# A nanobody against a retron-type reverse transcriptase

The target was a retron-type reverse transcriptase from Pseudomonadota, possibly a single domain of it.

Target sequence: MVSPDAVKRFKVRVRELTGRNTGRSLEQLIQPLKRYLMGWKSYYGMNEWPSIMRELNGWIRRRLRSVLWKQWKTGSKRYKELRRRDVRKDLAARTVGSSHKQWRISNSPALSIALPNQLFIKLGLPEL

Starting nanobody, numbered sequentially like the target: EVQLVESGGGLVQAGGSLRLSCVASGIKLSNFSNAWYRQPPGNERDWVATIYDGEDYYADSVKGRFTVSRDNAKNTLYLQMNSLEPEDTATYYCWDYNSEIWGQGTLVTVSS

In silico complex, binder last:
């Protein structure tokens, strides 16, 4: 069983591995995560507790979306990136115009549409 | 397994009201954004409403008539539909942005 302390340490470690993210592509951010996630999965993740694994997978994707939002930095860049990724004009504008911090935005419908689960799988992010 | 199960659809006369429910299992809806979509007969799925961390968003066609809400203790997403019009006839689907899972849908038919 994955304890609350193990989850806390997991999130701390993922933040560390993705913390120095300036100039790093999503693919480059995923590379150090691959080794850590495979090791963590090997230790905890056999056939136990599918719901906690799904929650952590979702949290990792949310973390990576947050990093990308920060990297895009300006409203103009953010709008363009969302539109390029098939986010509707009104939703893209509303999301960019909000004053929400990057973690809250990372859970927005706009970011989920722009950076879907399929993207992370394609770039090699392991699922726990 | 993750499941989203919609209910509450049915036949209603124009001007009437319905409340749809979507019960989730295998995930916590409160951790992420959730949405209602609808698919009118012979058409593609259209976005209806989204609930996102203290905010709710609506398509222009339903704004003022529909309300999305969530009961976190029951792990249930709701759609309150008032002042229903024949154009609201559709199969209504629940969507969770994190799991990327659809429910089976619940049919709403609005007659004149």

All structures and outcomes described here were predicted by computation, and none was measured.

## The CDR loops around target Asn107 and Asn117

Introduced into the starting design, the first baseline, S33T and Y57R produced a predicted loss in binding. Binder Ser33 had hydrogen-bonded to the backbone of target Asn107 and packed on Pro109, while binder Tyr57 had rested against target Arg94. The mutant could not be placed reliably. An arginine facing Arg94 may have been repelled, but the effects of the two mutations could not be separated.

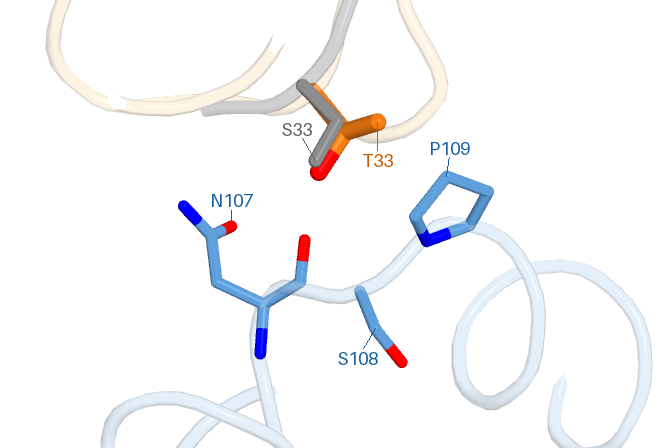
S33T overlaid on the baseline pose near target Asn107, Ser108 and Pro109, with the old side chain gray, the new one orange and target residues blue. In every panel, a dashed line is a polar contact in that particular model; the text counts only contacts that most of the models share.

Under E55Q and S99F, the predicted affinity hardly moved. Binder Gln55 gave up the hydrogen bond that glutamate had made to target His100, and binder Tyr57 left target Arg94. In exchange, binder Phe99 packed on target Arg54 and binder Glu100 on target Pro116. Gains and losses may have cancelled, and neither mutation was kept.

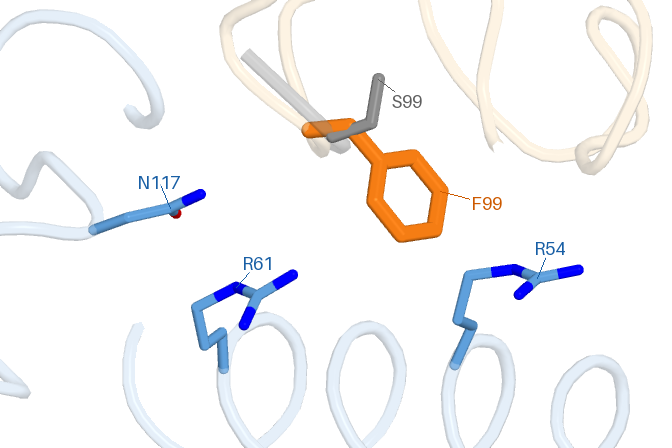
S99F with target Arg54, Arg61 and Asn117.

Checked in silico, G26Y with E100N looked like a downgrade. The backbone of binder Gly26 had hydrogen-bonded to target Arg54, and binder Glu100 had bonded to both the backbone and side chain of target Asn117. No dependable pose emerged to show which of these had suffered.

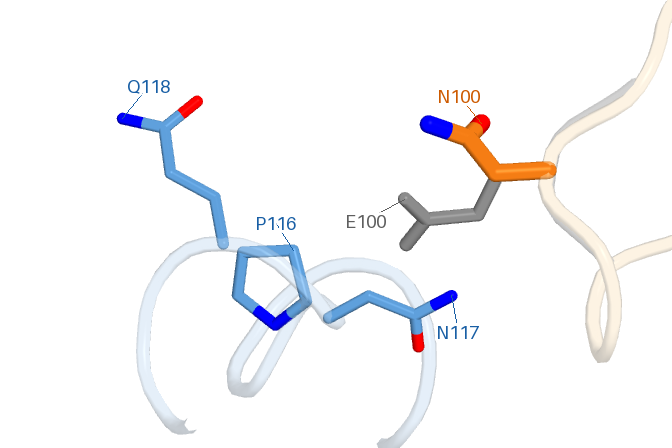
E100N overlaid on the baseline pose near target Pro116, Asn117 and Gln118.

The binder with E100D alone was predicted to underperform the baseline, and its position on the target was uncertain. Aspartate keeps the charge of glutamate but is one methylene shorter. This suggested that binder position 100 needed the extra reach to engage target Asn117.

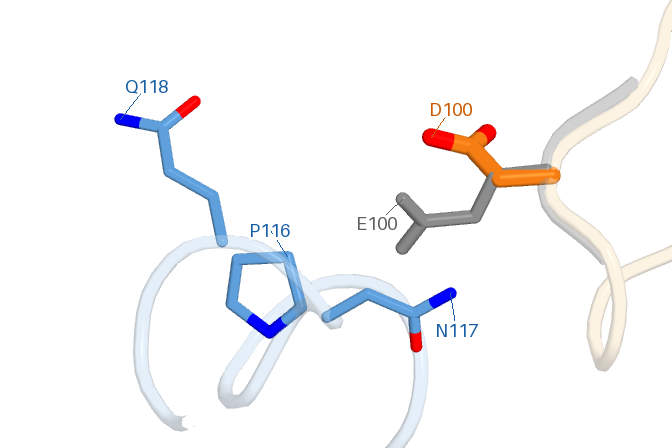
E100D overlaid on the baseline pose near target Pro116, Asn117 and Gln118.

Together, E55D and Y97L produced a loss in predicted binding, again without a trustworthy pose. Binder Glu55 had bonded to target His100, and the ring of binder Tyr97 had covered target Pro109, Ser112 and Ile113. Leucine offers a smaller surface for such a patch, although the shortened acid could also have been responsible.

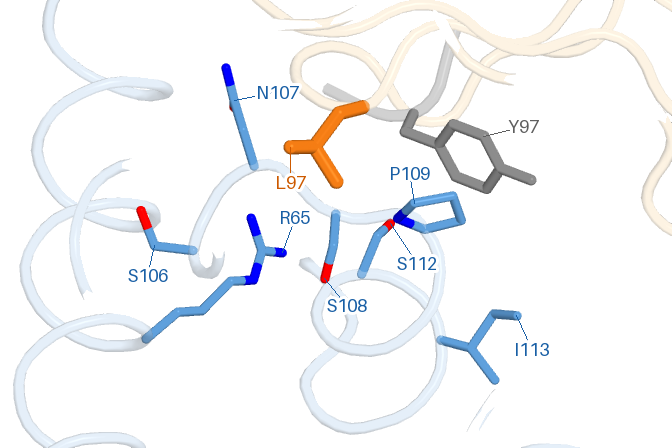
Y97L with nearby target residues, including Pro109, Ser112 and Ile113.

Under E100K, the computed affinity moved downward and the complex had no convincing arrangement. Lysine is long, but it reverses the charge and cannot accept hydrogen bonds as binder Glu100 could at target Asn117. Read alongside the aspartate mutant, this implied that both length and chemistry mattered.

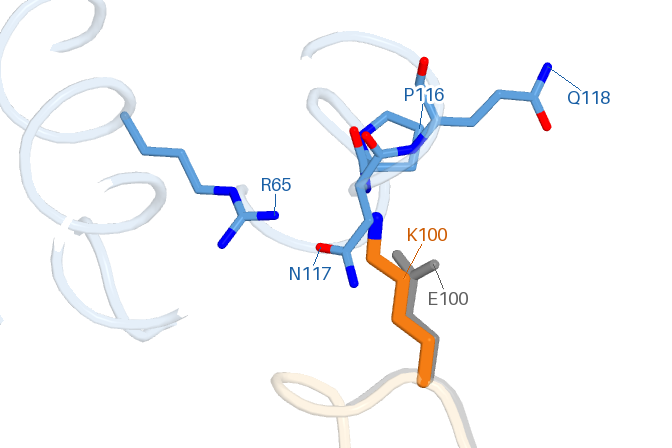
E100K overlaid on the baseline pose near target Arg65, Pro116, Asn117 and Gln118.

## CDR2 and the surface around target Arg94 and Pro109

In silico, Y57E looked like a large upgrade, and it became the baseline. Binder Tyr57 had packed on target Arg94, whereas Glu57 only grazed target Leu91 and Pro109. Elsewhere, binder Asn31 traded its hydrogen bond to target Asn107 for one to target Glu55, which binder Lys28 also packed against. Binder Ser33 gained a backbone bond to target Asn107 but left Pro109, and binder Tyr52 lost its bond to the target Arg104 backbone.

These contacts did not readily explain so large a gain. One plausible reason was electrostatic: binder Lys63 lay close to target Arg94 in the starting design, and an acid nearby could have eased the repulsion.

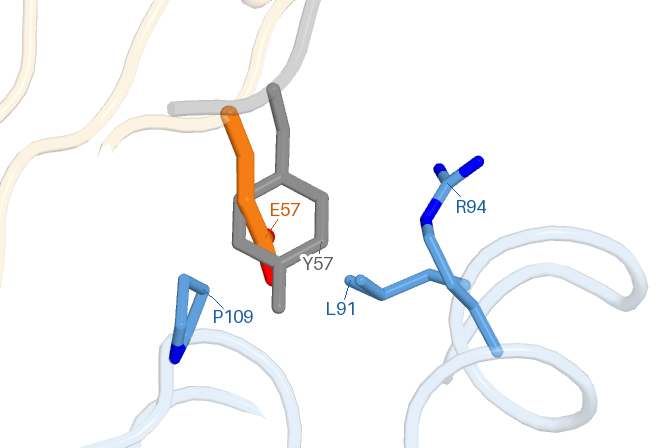
Y57E with target Leu91, Arg94 and Pro109.

The binder with T50Y and Y52W was predicted to outbind that baseline, and both mutations were carried forward. Binder Thr50 had packed only on target Pro109, but tyrosine also reached Leu91. Binder Trp52 kept target Ser108 and Pro109, gave up Asn107, and spread onto His100 and Arg104. Binder Glu57 now formed a salt bridge with target Arg94, and framework Trp47 packed on target Arg88, though some packing by binder Lys28, Phe32 and Glu55 was lost. The larger rings probably buried more surface, but neither could be credited alone.

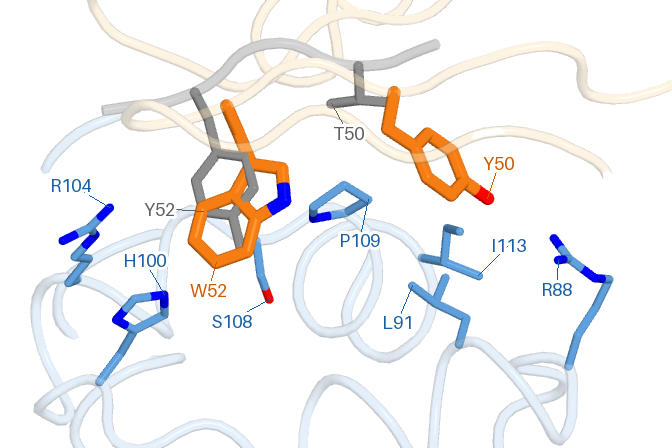
T50Y and Y52W with target residues including Leu91, His100, Arg104 and Pro109.

## The loops facing target Arg61, Arg104 and Asn117

Introduced into the baseline, N98D produced no net change in predicted binding and was not kept. Binder Asn98 had hydrogen-bonded to target Arg61. Aspartate formed a salt bridge there instead and kept the backbone bond to target Asn117, but the backbone bond to Arg61 disappeared, as did the bond from binder Asn31 to target Glu55. A new charge pair may gain little when it displaces good hydrogen bonds.

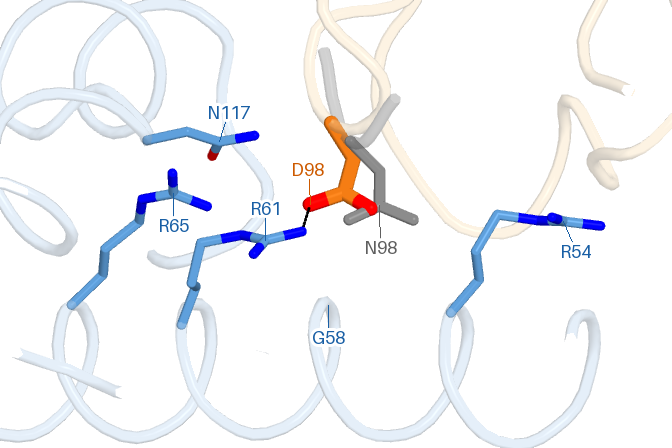
N98D with target residues including Arg61 and Asn117.

Under F32H and D53W, the modelled affinity moved sharply downward. Binder Phe32 had packed on target Gly58, a contact that histidine lost. Binder Trp53 stayed against target Arg104 but lacked the hydrogen bond from Asp53 to target Asn107. Binder Glu55 also lost a salt bridge to Arg104, and binder Asn31 switched from target Glu55 to Asn107. Poorer packing and the removal of an acid beside an arginine could both have contributed.

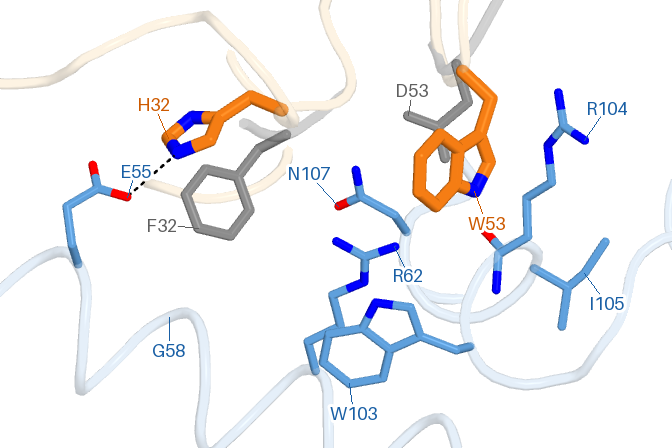
F32H and D53W with target residues including Gly58, Arg62, Arg104 and Asn107.

Checked computationally, F32D with E100D looked like a severe downgrade, with no reliable placement on the target. E100D had already been unfavorable alone in the starting design. F32D additionally put a charge where the binder's ring had lain on target Gly58. Because glycine leaves a helix surface exposed, a flat nonpolar partner probably suited it better.

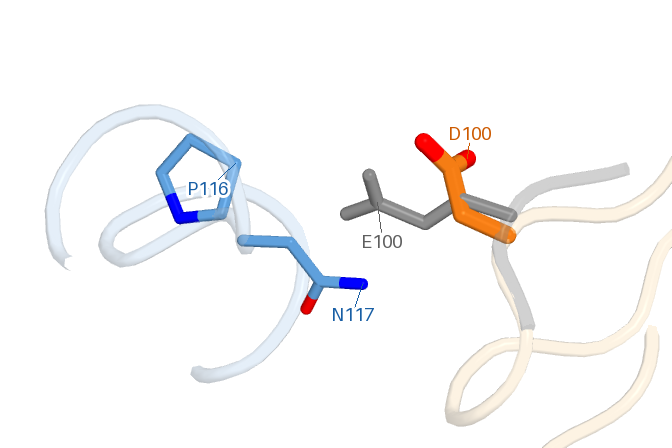
E100D overlaid on the baseline pose near target Pro116 and Asn117.

The binder with Y50M and D53W was predicted to fall far short of the baseline. Binder Met50 packed on target Leu91 and Pro109, as tyrosine had. Binder Trp53 again stayed on target Arg104 without bonding to Asn107, and binder Asn31 again left target Glu55 for Asn107. The recurrence cast suspicion on D53W, although a flexible methionine might also have packed less well than a ring.

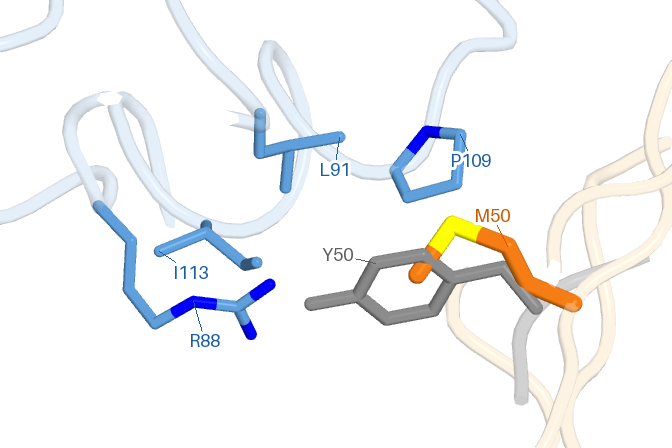
Y50M with target Arg88, Leu91, Pro109 and Ile113.

## CDR1 and CDR2 between target Glu55 and Pro109

Introduced together, I27K and E55D produced a large predicted loss in binding. Binder Ile27 had only brushed target Arg54 and Glu55, and lysine made no lasting contact. Binder Asp55 preserved the hydrogen bond to target His100 and the salt bridge to Arg104, while binder Trp52 added packing on target Ile105. The contacts therefore did not explain the drop. Ile27 may have supported the shape of CDR1.

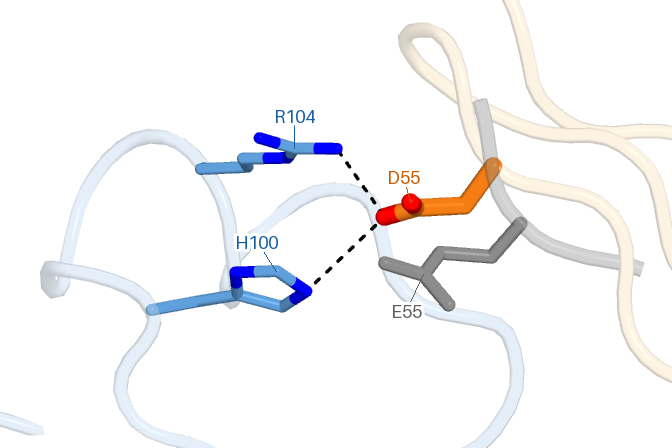
E55D with target His100 and Arg104.

Under S33T and D53A, the expected affinity moved downward. Binder Thr33 retained the contacts of serine with target Asn107 and Pro109 and added a backbone bond to Asn107. Binder Ala53 still packed on target Arg104 but lost the hydrogen bonds to Arg104 and Asn107, and binder Asn31 released target Glu55. Position 53 was the likelier cause, which suggested that bulk was not the only problem there.

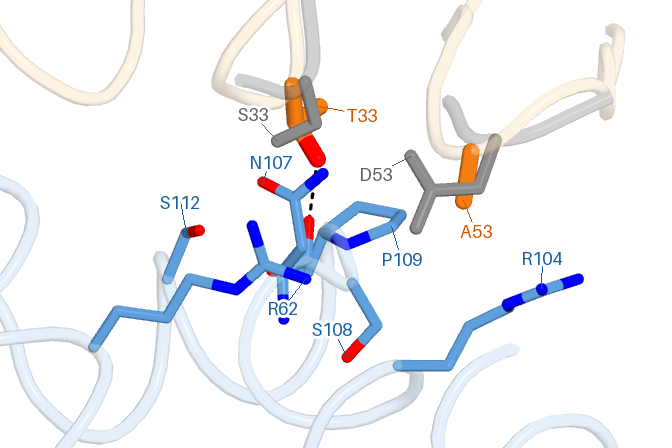
S33T and D53A with target residues including Arg62, Arg104, Asn107 and Pro109.

Examined in silico, G26Y with D53Y looked like a downgrade. Binder Tyr26 kept the backbone bond to target Arg54. Binder Tyr53 packed on target Arg104 and found a hydrogen bond to Arg62, but lost the bonds of aspartate to Arg104 and Asn107. Binder Phe32 gained packing on target Arg62 and Asn107, and binder Asn31 once more moved from target Glu55 to Asn107. The new contacts apparently did not make up for the missing acid.

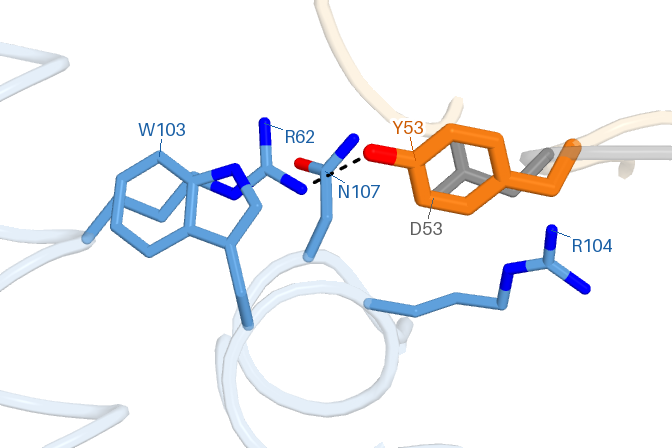
D53Y with target Arg62, Trp103, Arg104 and Asn107.

The binder with K28R and Y50F was predicted to outbind the baseline, and both mutations were kept. Binder Lys28 had scarcely reached target Glu55, whereas Arg28 hydrogen-bonded to it through its own backbone. Binder Phe50 still packed on target Leu91 and Pro109, so the tyrosine hydroxyl seemed dispensable. Framework Asp46 gained a salt bridge with target Arg88, and binder Trp52 extended onto target Ile105 and Asn107. The gain may have come from a closer overall fit and could not be assigned to either mutation.

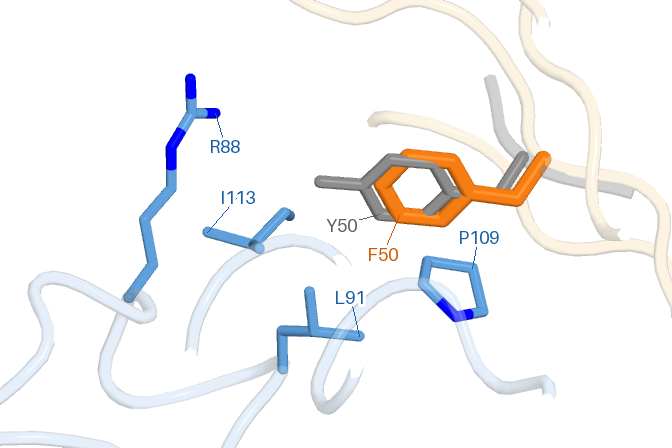
Y50F with target Arg88, Leu91, Pro109 and Ile113.

## What the target wanted from a binder

The best design carried K28R, T50F, Y52W and Y57E. It had a confidently modelled interface and was predicted to bind far better than the start.

Final sequence: EVQLVESGGGLVQAGGSLRLSCVASGIRLSNFSNAWYRQPPGNERDWVAFIWDGEDEYADSVKGRFTVSRDNAKNTLYLQMNSLEPEDTATYYCWDYNSEIWGQGTLVTVSS

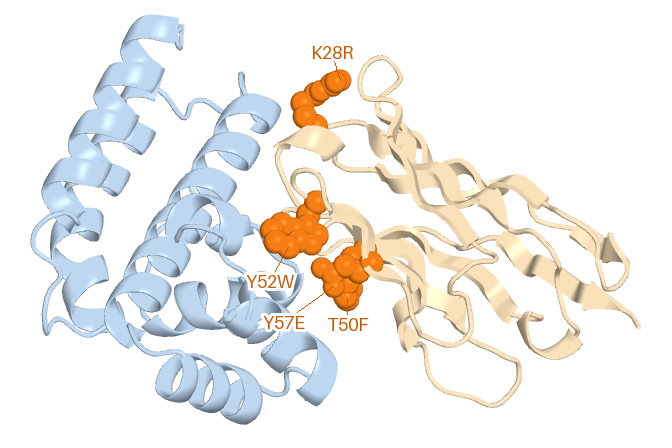
The final complex, with the target pale blue, the binder pale orange and side chains that differ from the start as orange spheres.

The predictions favored aromatic rings around target Pro109. Binder Phe50 covered the Leu91 side, Trp52 the surface from His100 to Pro109, and Tyr97 the Ser112 and Ile113 side. Binder Phe32 supplied another ring over target Gly58.

Around these rings, the predictions favored acids facing the target's arginines. Binder Glu57, the only single mutation to bring a gain, ultimately paired with target Arg94. Binder Asp53 paired with target Arg62 and bonded to Arg104 and Asn107, binder Glu55 engaged target His100 and Arg104, and binder Asp46 met target Arg88. Binder Glu100 reached target Asn117, while position 98 accepted either asparagine or aspartate opposite target Arg61. In CDR1, Arg28 and Asn31 bonded to target Glu55, and Ser33 to target Asn107.

The clearest changes to avoid were shortening binder Glu100 or reversing its charge. The predictions also disfavored every mutant that replaced binder Asp53, Phe32, Tyr97, Gly26 or Ile27, or that put arginine at position 57, although each of these changes was tested only alongside another mutation.